# Fitting a minibinder to a surface of mixed chemistry

A binding site that mixes oily and charged side chains poses an awkward problem. Covering nonpolar surface is usually favorable, but stripping water from a nearby charge is costly unless a new partner takes its place. The target here, a CBS domain-containing protein, offered such a mixture, with aromatic and aliphatic residues lying among lysine, arginine and glutamate side chains.

The target sequence was: MLIDKLHALTSPRLAMIDVNATVQAAARSLSTPGIGLVVVCNGNGGAEGVLSKSDLVRHLVSSASSVPPVSALMSRPIVSCTPEDDLHGVWQTMAATSLQNMPVVDVGARPIGILDIRDAMKALFEREEIQEQMLSNYVAGVGYR

The starting design was a helical minibinder of 89 residues: SPDEARQESLKAQLRELIAQMRELAASDLPPREKFRKAVALRKTLEAIDDQAERFSWNEELQDLVAQAFFEFHDLHAQVRRELEEAARQ

Predicted complex (target, then binder):
């Protein structure tokens, strides 16, 4: 299954802010239900980094007296996927790197969505369980041999 | 608070669910029974996840949810292999 097939799930989770945006703007975006990650974009709309709630919490505990720009707090390099990527391969990358959210980017590194691990796993399970139910039924029939 | 109590309850349910997944994976149950039980565990996981969504700032809770999904994927892959092996007999 290609990531492209999940656009209806990944598109609504997209949240973007500019590299010059404030930490407060990032926190507001992350407070929106269903948003687990904010993509920090340059002036051309390309993805430069990401911000998670953990990144913001780490800032709060740093005891810094000034508010840094989001570019100073963001995580880089970005681990991302494309619409042409296979879902199972992307899931394995998320598992190996302990990522709960991954940007979906198009040509030119423009973000078009965020893949949530929950949505990825639900899509994989629904497809696989149909096949496994057929296997279970076959095993029951073969048991009459 | 009621919300804090709810979040702690969801964490406890997730830890129990993960233990149940591991127990099922280690069991000697027939593959068809493992499959039925794994489907039930998946449905429980999704119900807990639905309840956990409103507590997105509780990082420990969200990490347990993610862990449960990863653990279930390993269980699911094992059950599929066992069903495929049974089908070849």
């Amino acid at each position: 299954m290609l990531i492209d097939k999940l656009h209806a799930l990944t598109s609504p989770r997209l949240a973007m802010i500019d590299v010059n945006a404030t930490v407060q703007a990032a926190a507001r975006s992350l407070s929106t239900p269903g948003i687990g990650l904010v993509v920090v974009c340059n002036g051309n709309g390309g993805a430069e980094g990401v911000l998670s709630k953990s990144d913001l919490v780490r800032h709060l505990v740093s005891s810094a007296s000034s508010v840094p720009p989001v570019s100073a707090l963001m995580s880089r390099p970005i681990v991302s996927c494309t619409p042409e990527d296979d879902l199972h391969g992307v899931w394995q990358t998320m598992a190996a790197t302990s990522l709960q959210n991954m940007p979906v980017v198009d040509v030119g590194a423009r973000p078009i969505g965020i893949l949530d691990i929950r949505d990825a796993m639900k899509a994989l399970f629904e497809r696989e369980e149909i096949q496994e139910q057929m296997l279970s039924n076959y095993v029951a029939g073969v048991g009459y041999r | 608070s009621p919300d804090e109590a709810r979040q702690e309850s969801l964490k406890a349910q997730l830890r129990e669910l993960i233990a149940q997944m591991r127990e099922l994976a280690a069991s000697d149950l027939p593959p068809r029974e493992k499959f039925r039980k794994a489907v039930a565990l998946r449905k429980t996981l999704e119900a807990i996840d639905d309840q956990a969504e409103r507590f997105s700032w509780n990082e420990e809770l969200q990490d347990l949810v993610a862990q449960a999904f990863f653990e279930f994927h390993d269980l699911h892959a094992q059950v599929r292999r066992e069903l495929e092996e049974a089908a070849r007999q």

All structures and binding outcomes described here were predicted by computer, and none was measured. Each candidate carried one substitution and was compared with the running best, which changed only when a candidate ranked better.

## Phe72 to Met

Replacing Phe72 with Met in the binder's third helix left the ranking about the same. The ring had rested against the target's Phe125, and methionine did likewise, suggesting that a flexible nonpolar chain could do this job.

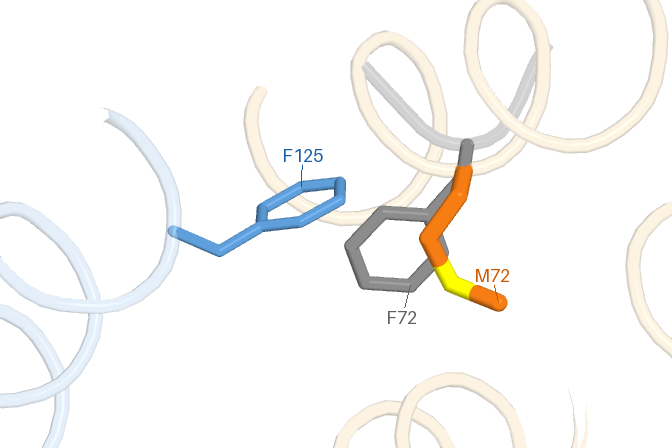
Phe72 to Met beside the target's Phe125, with the old side chain in gray, the new one in orange and the target in blue. In every panel, a dashed line is a polar contact in that particular model; the description keeps to bonds found in a majority of the models.

## His76 to Lys

A turn farther along, His76 to Lys also ranked level with the start. Histidine had touched the target's Phe125, Glu128 and Glu132, hydrogen bonding to the last. Lysine stayed against Phe125 and formed salt bridges with both glutamates. Their benefit may have been offset elsewhere, as the binder's Phe70, for instance, lost contact with the target's Ile117.

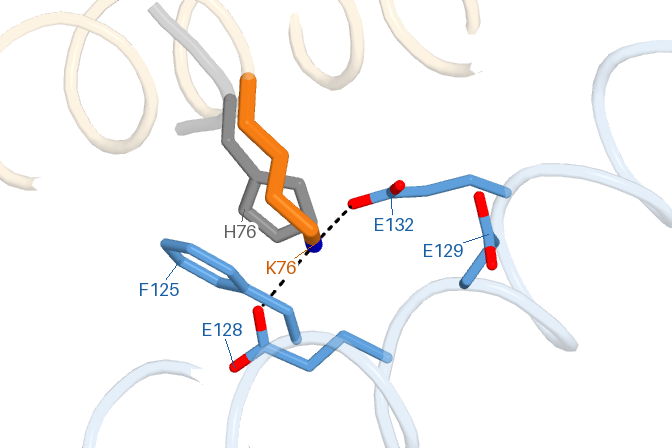
His76 to Lys with the target's Phe125, Glu128, Glu129 and Glu132.

## Phe72 to Lys

The candidate carrying Phe72 to Lys ranked worse. It traded packing against the target's Phe125 for a salt bridge to Glu128. The binder also shifted, and its Arg32 let go of the target's Ser136. Since methionine had been tolerated, nonpolar contact with Phe125 seemed more useful here than an ion pair.

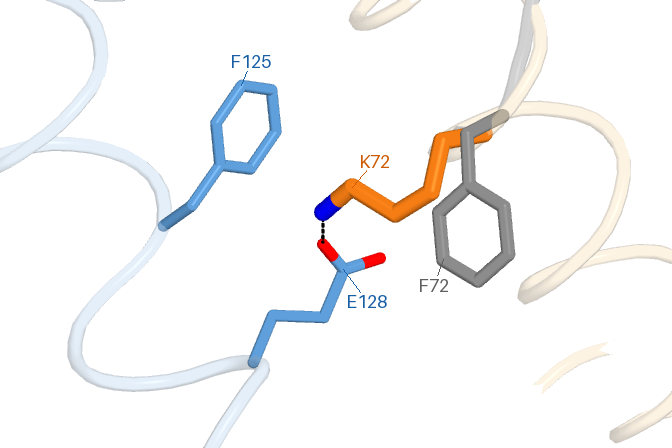
Phe72 to Lys near the target's Phe125 and Glu128, with the old binder laid onto the new pose.

## Arg80 to Lys

Arg80 to Lys, later in the third helix, made no real difference to the ranking. Arginine had hydrogen bonded to the target's Gln131 and formed a salt bridge with Glu132, whereas lysine paired with Glu128. This acidic stretch apparently offered a positive side chain alternative partners.

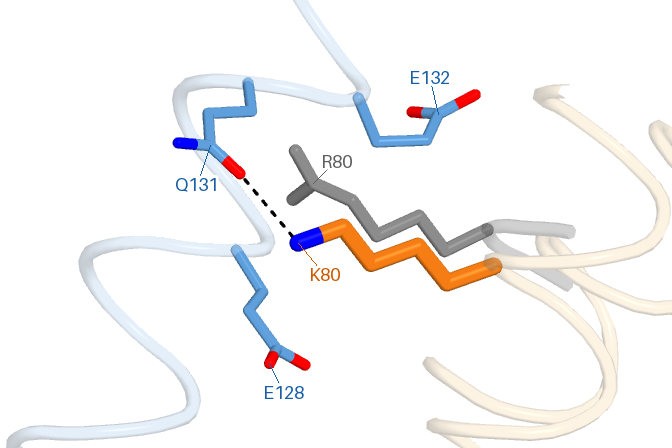
Arg80 to Lys with the target's Glu128, Gln131 and Glu132.

## Gln62 to Met

Changing Gln62 to Met, early in the third helix, gave a candidate that ranked worse. Glutamine's hydrogen bond to the target's Arg118 disappeared, and methionine only grazed the target's Gln100. The two side chains are similar in size, so the missing polar group was a likely cause, although some distant contacts also fell away.

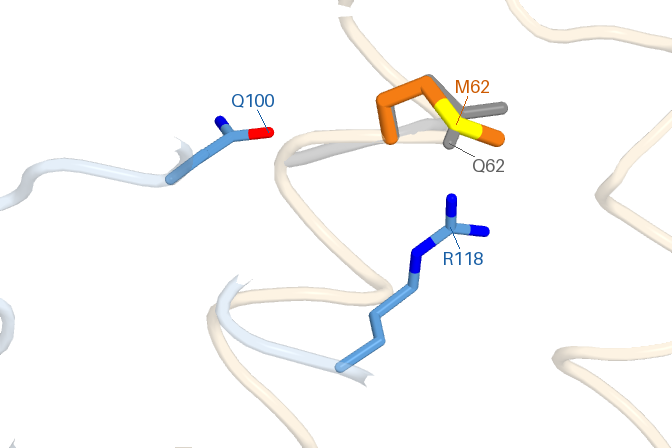
Gln62 to Met with the target's Gln100 and Arg118.

## Glu59 to Leu

Glu59 to Leu, at the beginning of the third helix, ranked better and became the running best. Glutamate had made a hydrogen bond to the target's Ser54, while leucine nestled against Lys53, Ser54 and Val57. Valine and the carbon stem of lysine both offer nonpolar surface, which probably suited leucine better than a charged group.

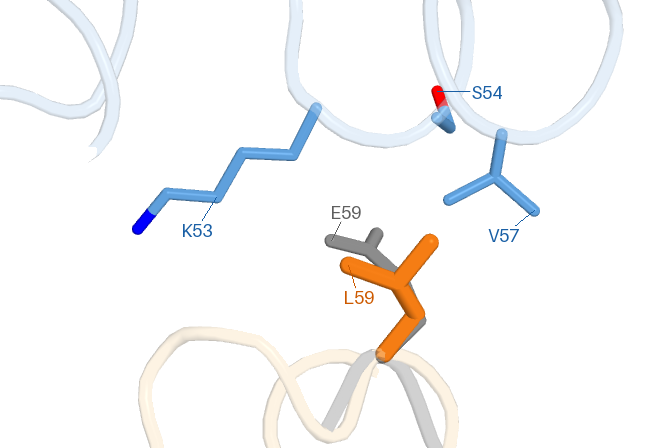
Glu59 to Leu with the target's Lys53, Ser54 and Val57.

## Phe70 to Leu

With Leu59 in place, Phe70 to Leu ranked far worse. From the middle of the third helix, phenylalanine had reached a hydrophobic patch formed by the target's Trp91, Met94, Ala95 and Ile117. Leucine retained only Ala95. Though also oily, it appeared too small to span the patch.

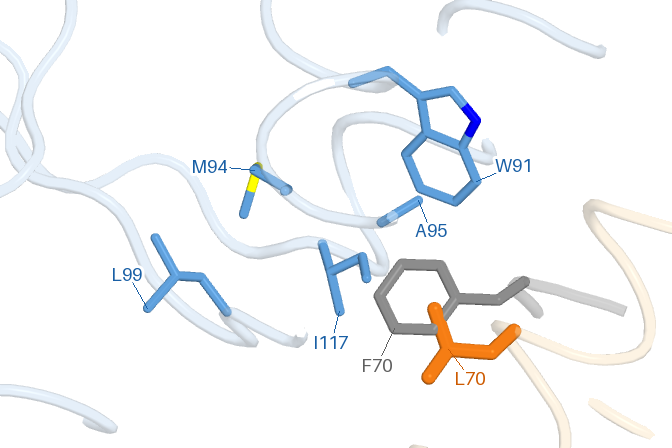
Phe70 to Leu with the target's Trp91, Met94, Ala95, Leu99 and Ile117.

## Trp57 to His

In the loop before the third helix, Trp57 to His ranked far worse too. Tryptophan had lain against the target's Leu30 and Lys53, but histidine found no lasting partner. The smaller, more polar ring probably could not anchor this end of the interface.

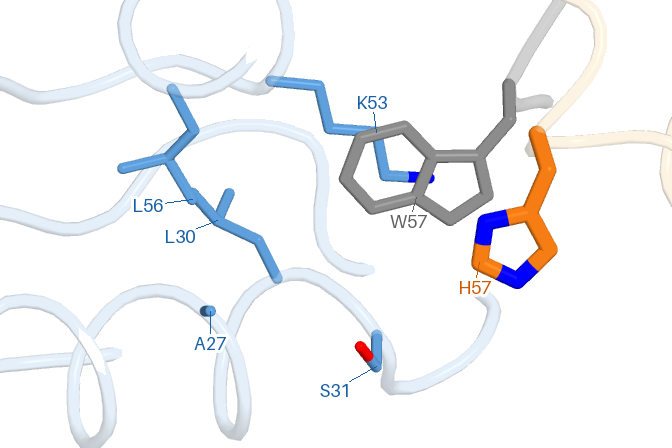
Trp57 to His with the target's Ala27, Leu30, Ser31, Lys53 and Leu56.

## Ala66 to Tyr

Ala66 to Tyr, in the third helix, ranked better and joined Leu59 in the running best. Alanine had touched only the target's Gln100. Tyrosine extended to Asp116, Ile117 and Arg118 as well, hydrogen bonding to both charged residues. A ring tipped with a hydroxyl plausibly suited this spot by filling space while satisfying polar groups. The binder's Gln62 lost its bond to the target's Arg118, a role that tyrosine may have taken over.

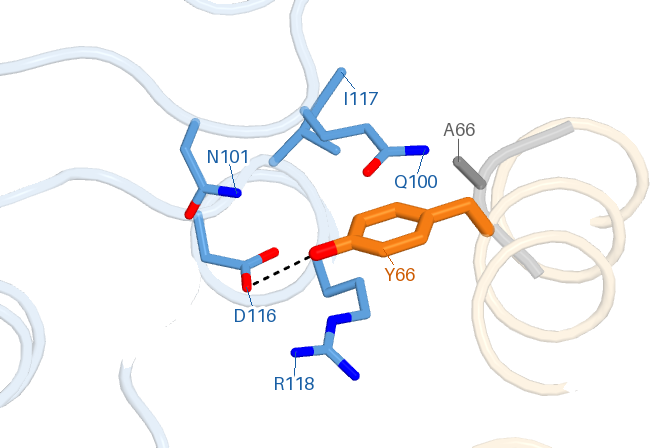
Ala66 to Tyr with the target's Gln100, Asn101, Asp116, Ile117 and Arg118.

## Glu46 to Tyr

In the second helix, Glu46 to Tyr ranked better and was carried forward with Leu59 and Tyr66. Glutamate had leaned on the target's Lys122 but sat near the target's Glu126, another negative charge. Tyrosine preserved the lysine contact without that repulsion, and its flat ring may have made a better surface for the lysine's stem.

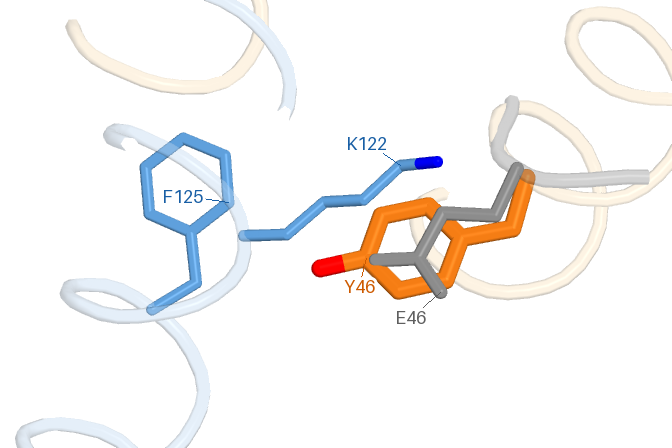
Glu46 to Tyr with the target's Lys122 and Phe125.

## Arg32 to Pro

The ranking hardly moved for Arg32 to Pro, so arginine stayed. Proline gave up the hydrogen bonds to the target's Ser136 but still touched Val139 and Ala140. Those bonds seemed dispensable, and the location near the start of the second helix may explain why proline, often a helix breaker, was tolerated.

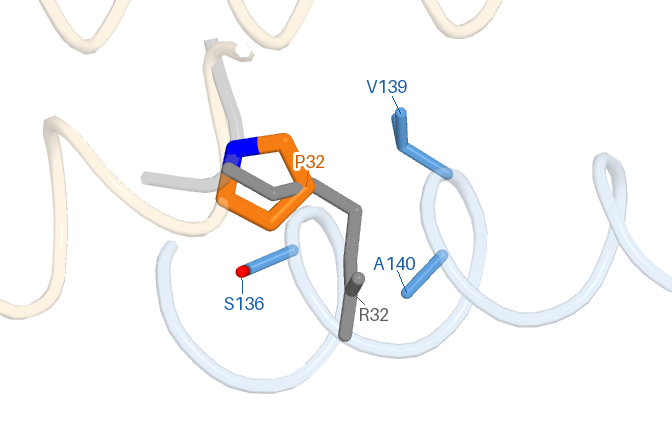
Arg32 to Pro with the target's Ser136, Val139 and Ala140.

## Ser56 to Gln

The loop substitution Ser56 to Gln ranked far worse. Serine had merely brushed the target's Lys53, and glutamine scarcely reached Arg118, so local contacts did not explain the drop. The whole binder shifted on the target, hinting that serine helped set the shape of the loop.

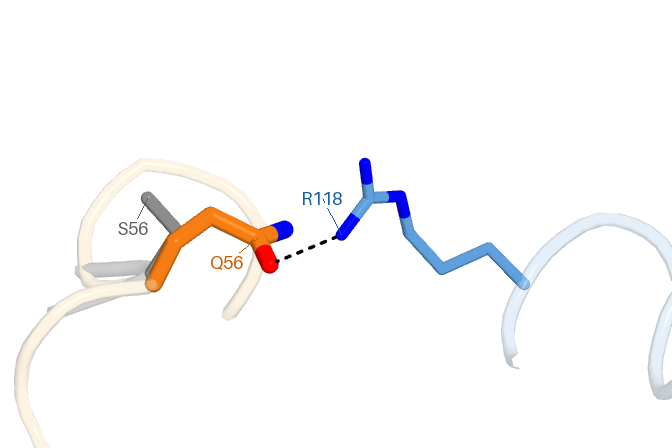
Ser56 to Gln near the target's Arg118, with the old binder laid onto the new pose.

## Ala87 to Glu

Near the end of the third helix, Ala87 to Glu ranked worse. Both side chains touched the target's Tyr138, leaving the cause unclear. A charge may have been unwelcome against that ring. The binder's Arg32 also lost hold of the target's Ser136, but a similar loss had been tolerated with proline.

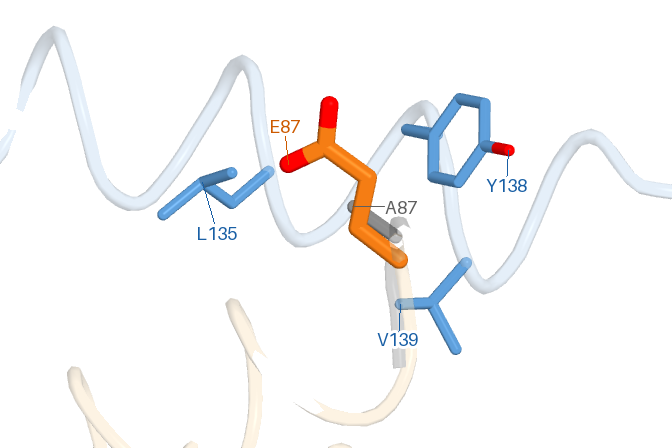
Ala87 to Glu with the target's Leu135, Tyr138 and Val139.

## Arg32 to Lys

Arg32 to Lys ranked on a par with the running best. Where arginine had engaged the target's Ser136, Val139 and Ala140, lysine met only Ala140. Together with the proline result, this suggested that the position contributed less than its many contacts implied.

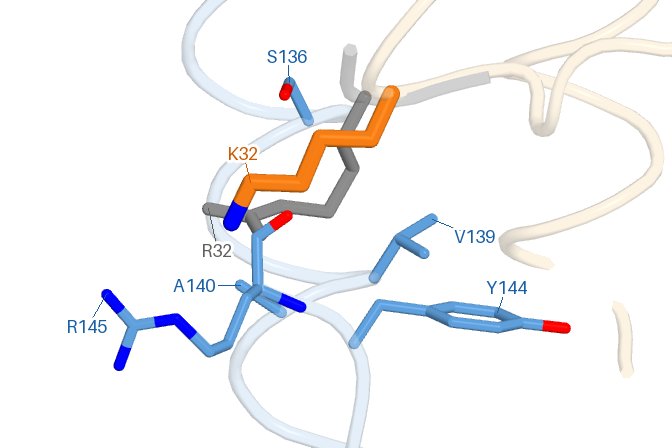
Arg32 to Lys with the target's Ser136, Val139, Ala140, Tyr144 and Arg145.

## Phe69 to Leu

The candidate with Phe69 to Leu ranked far worse. In the middle of the third helix, the ring had covered the target's Arg118, Met121 and Lys122. Leucine no longer reached Lys122, and the binder's Tyr66 lost its hydrogen bonds to the target's Asp116 and Arg118. Phenylalanine may therefore have both covered the target and braced the neighboring tyrosine.

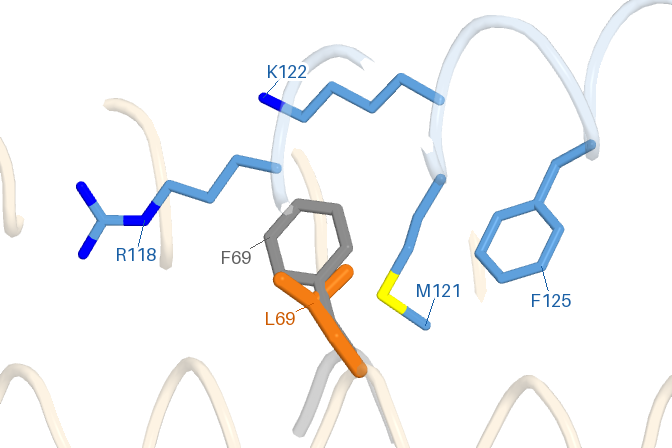
Phe69 to Leu with the target's Arg118, Met121, Lys122 and Phe125.

## Tyr46 to Ile

Back in the second helix, Tyr46 to Ile ranked far worse. Either residue touched the target's Lys122, so the contacts alone gave no explanation. Because isoleucine is also uncharged, avoiding repulsion was probably only part of tyrosine's advantage. Its broad ring may have mattered, or isoleucine's branching close to the backbone may have fitted poorly.

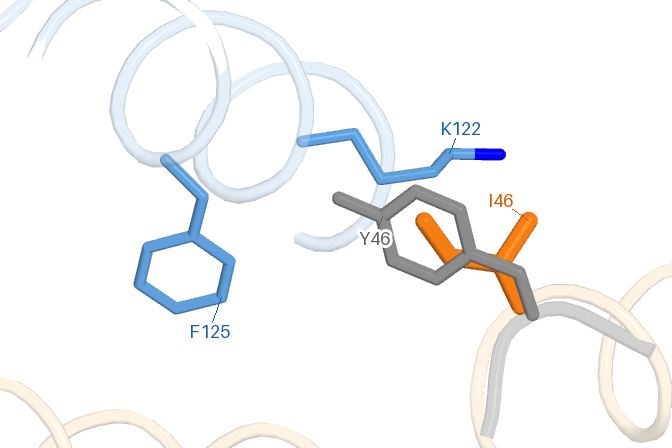
Tyr46 to Ile with the target's Lys122 and Phe125.

## Phe35 to Arg

Phe35 to Arg, in the second helix, ranked about the same and was not kept. Phenylalanine had rested on the target's Glu129, Glu132, Gln133 and Ser136. Arginine made a salt bridge to Glu132 and a hydrogen bond to Gln133, while the binder's Arg80 switched from the target's Glu132 to Glu128. This polar surface seemed to accept either arrangement.

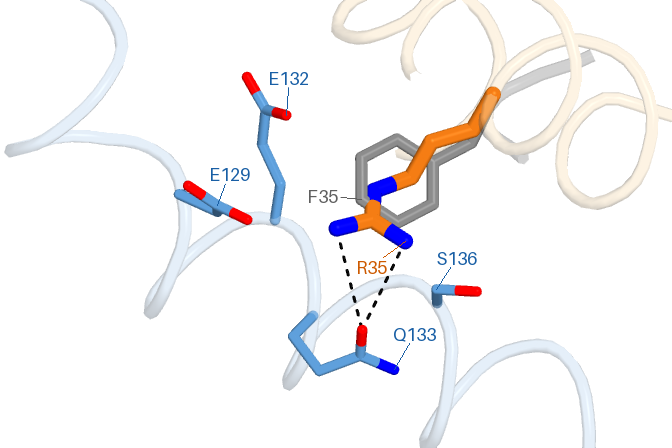
Phe35 to Arg with the target's Glu129, Glu132, Gln133 and Ser136.

## Glu46 to Tyr, Glu59 to Leu and Ala66 to Tyr together

The best design overall combined these substitutions. It ranked far better than the start in predicted binding, and its interface was modelled with confidence.

Its sequence was: SPDEARQESLKAQLRELIAQMRELAASDLPPREKFRKAVALRKTLYAIDDQAERFSWNLELQDLVYQAFFEFHDLHAQVRRELEEAARQ

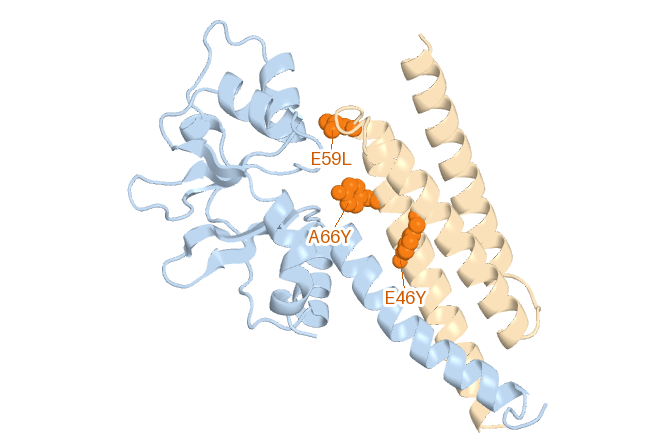
The final complex, with the target in pale blue, the binder in pale orange and the binder's Tyr46, Leu59 and Tyr66 as orange spheres.

## What this target wants from a binder

The predictions favored large aromatic side chains at the heart of the interface. In the final design, the binder's Phe69 lay on the target's Arg118, Met121 and Lys122, and its Phe70 on the target's Ala95, Ile117 and Met121. They also favored tryptophan at binder position 57 against the target's Leu30 and Lys53, and tyrosine at position 46 against Lys122. Smaller replacements ranked far worse at each of these sites, even hydrophobic ones.

Around that core, the preferred binder had leucine at position 59 to cover the target's Val57, and tyrosine at position 66 to combine packing with hydrogen bonds to the target's Asp116 and Arg118. Binder position 72 accepted either phenylalanine or methionine against the target's Phe125. Positions 32, 35, 76 and 80 tolerated the substitutions tried, and new salt bridges in that region brought no predicted gain.

The predictions argued against shrinking the aromatic anchors, putting lysine at binder position 72 or glutamate at 87, and removing a hydrogen bond to the target's Arg118 without replacing it. They also favored keeping the binder's Ser56, a loop residue that appeared to matter despite making almost no contact.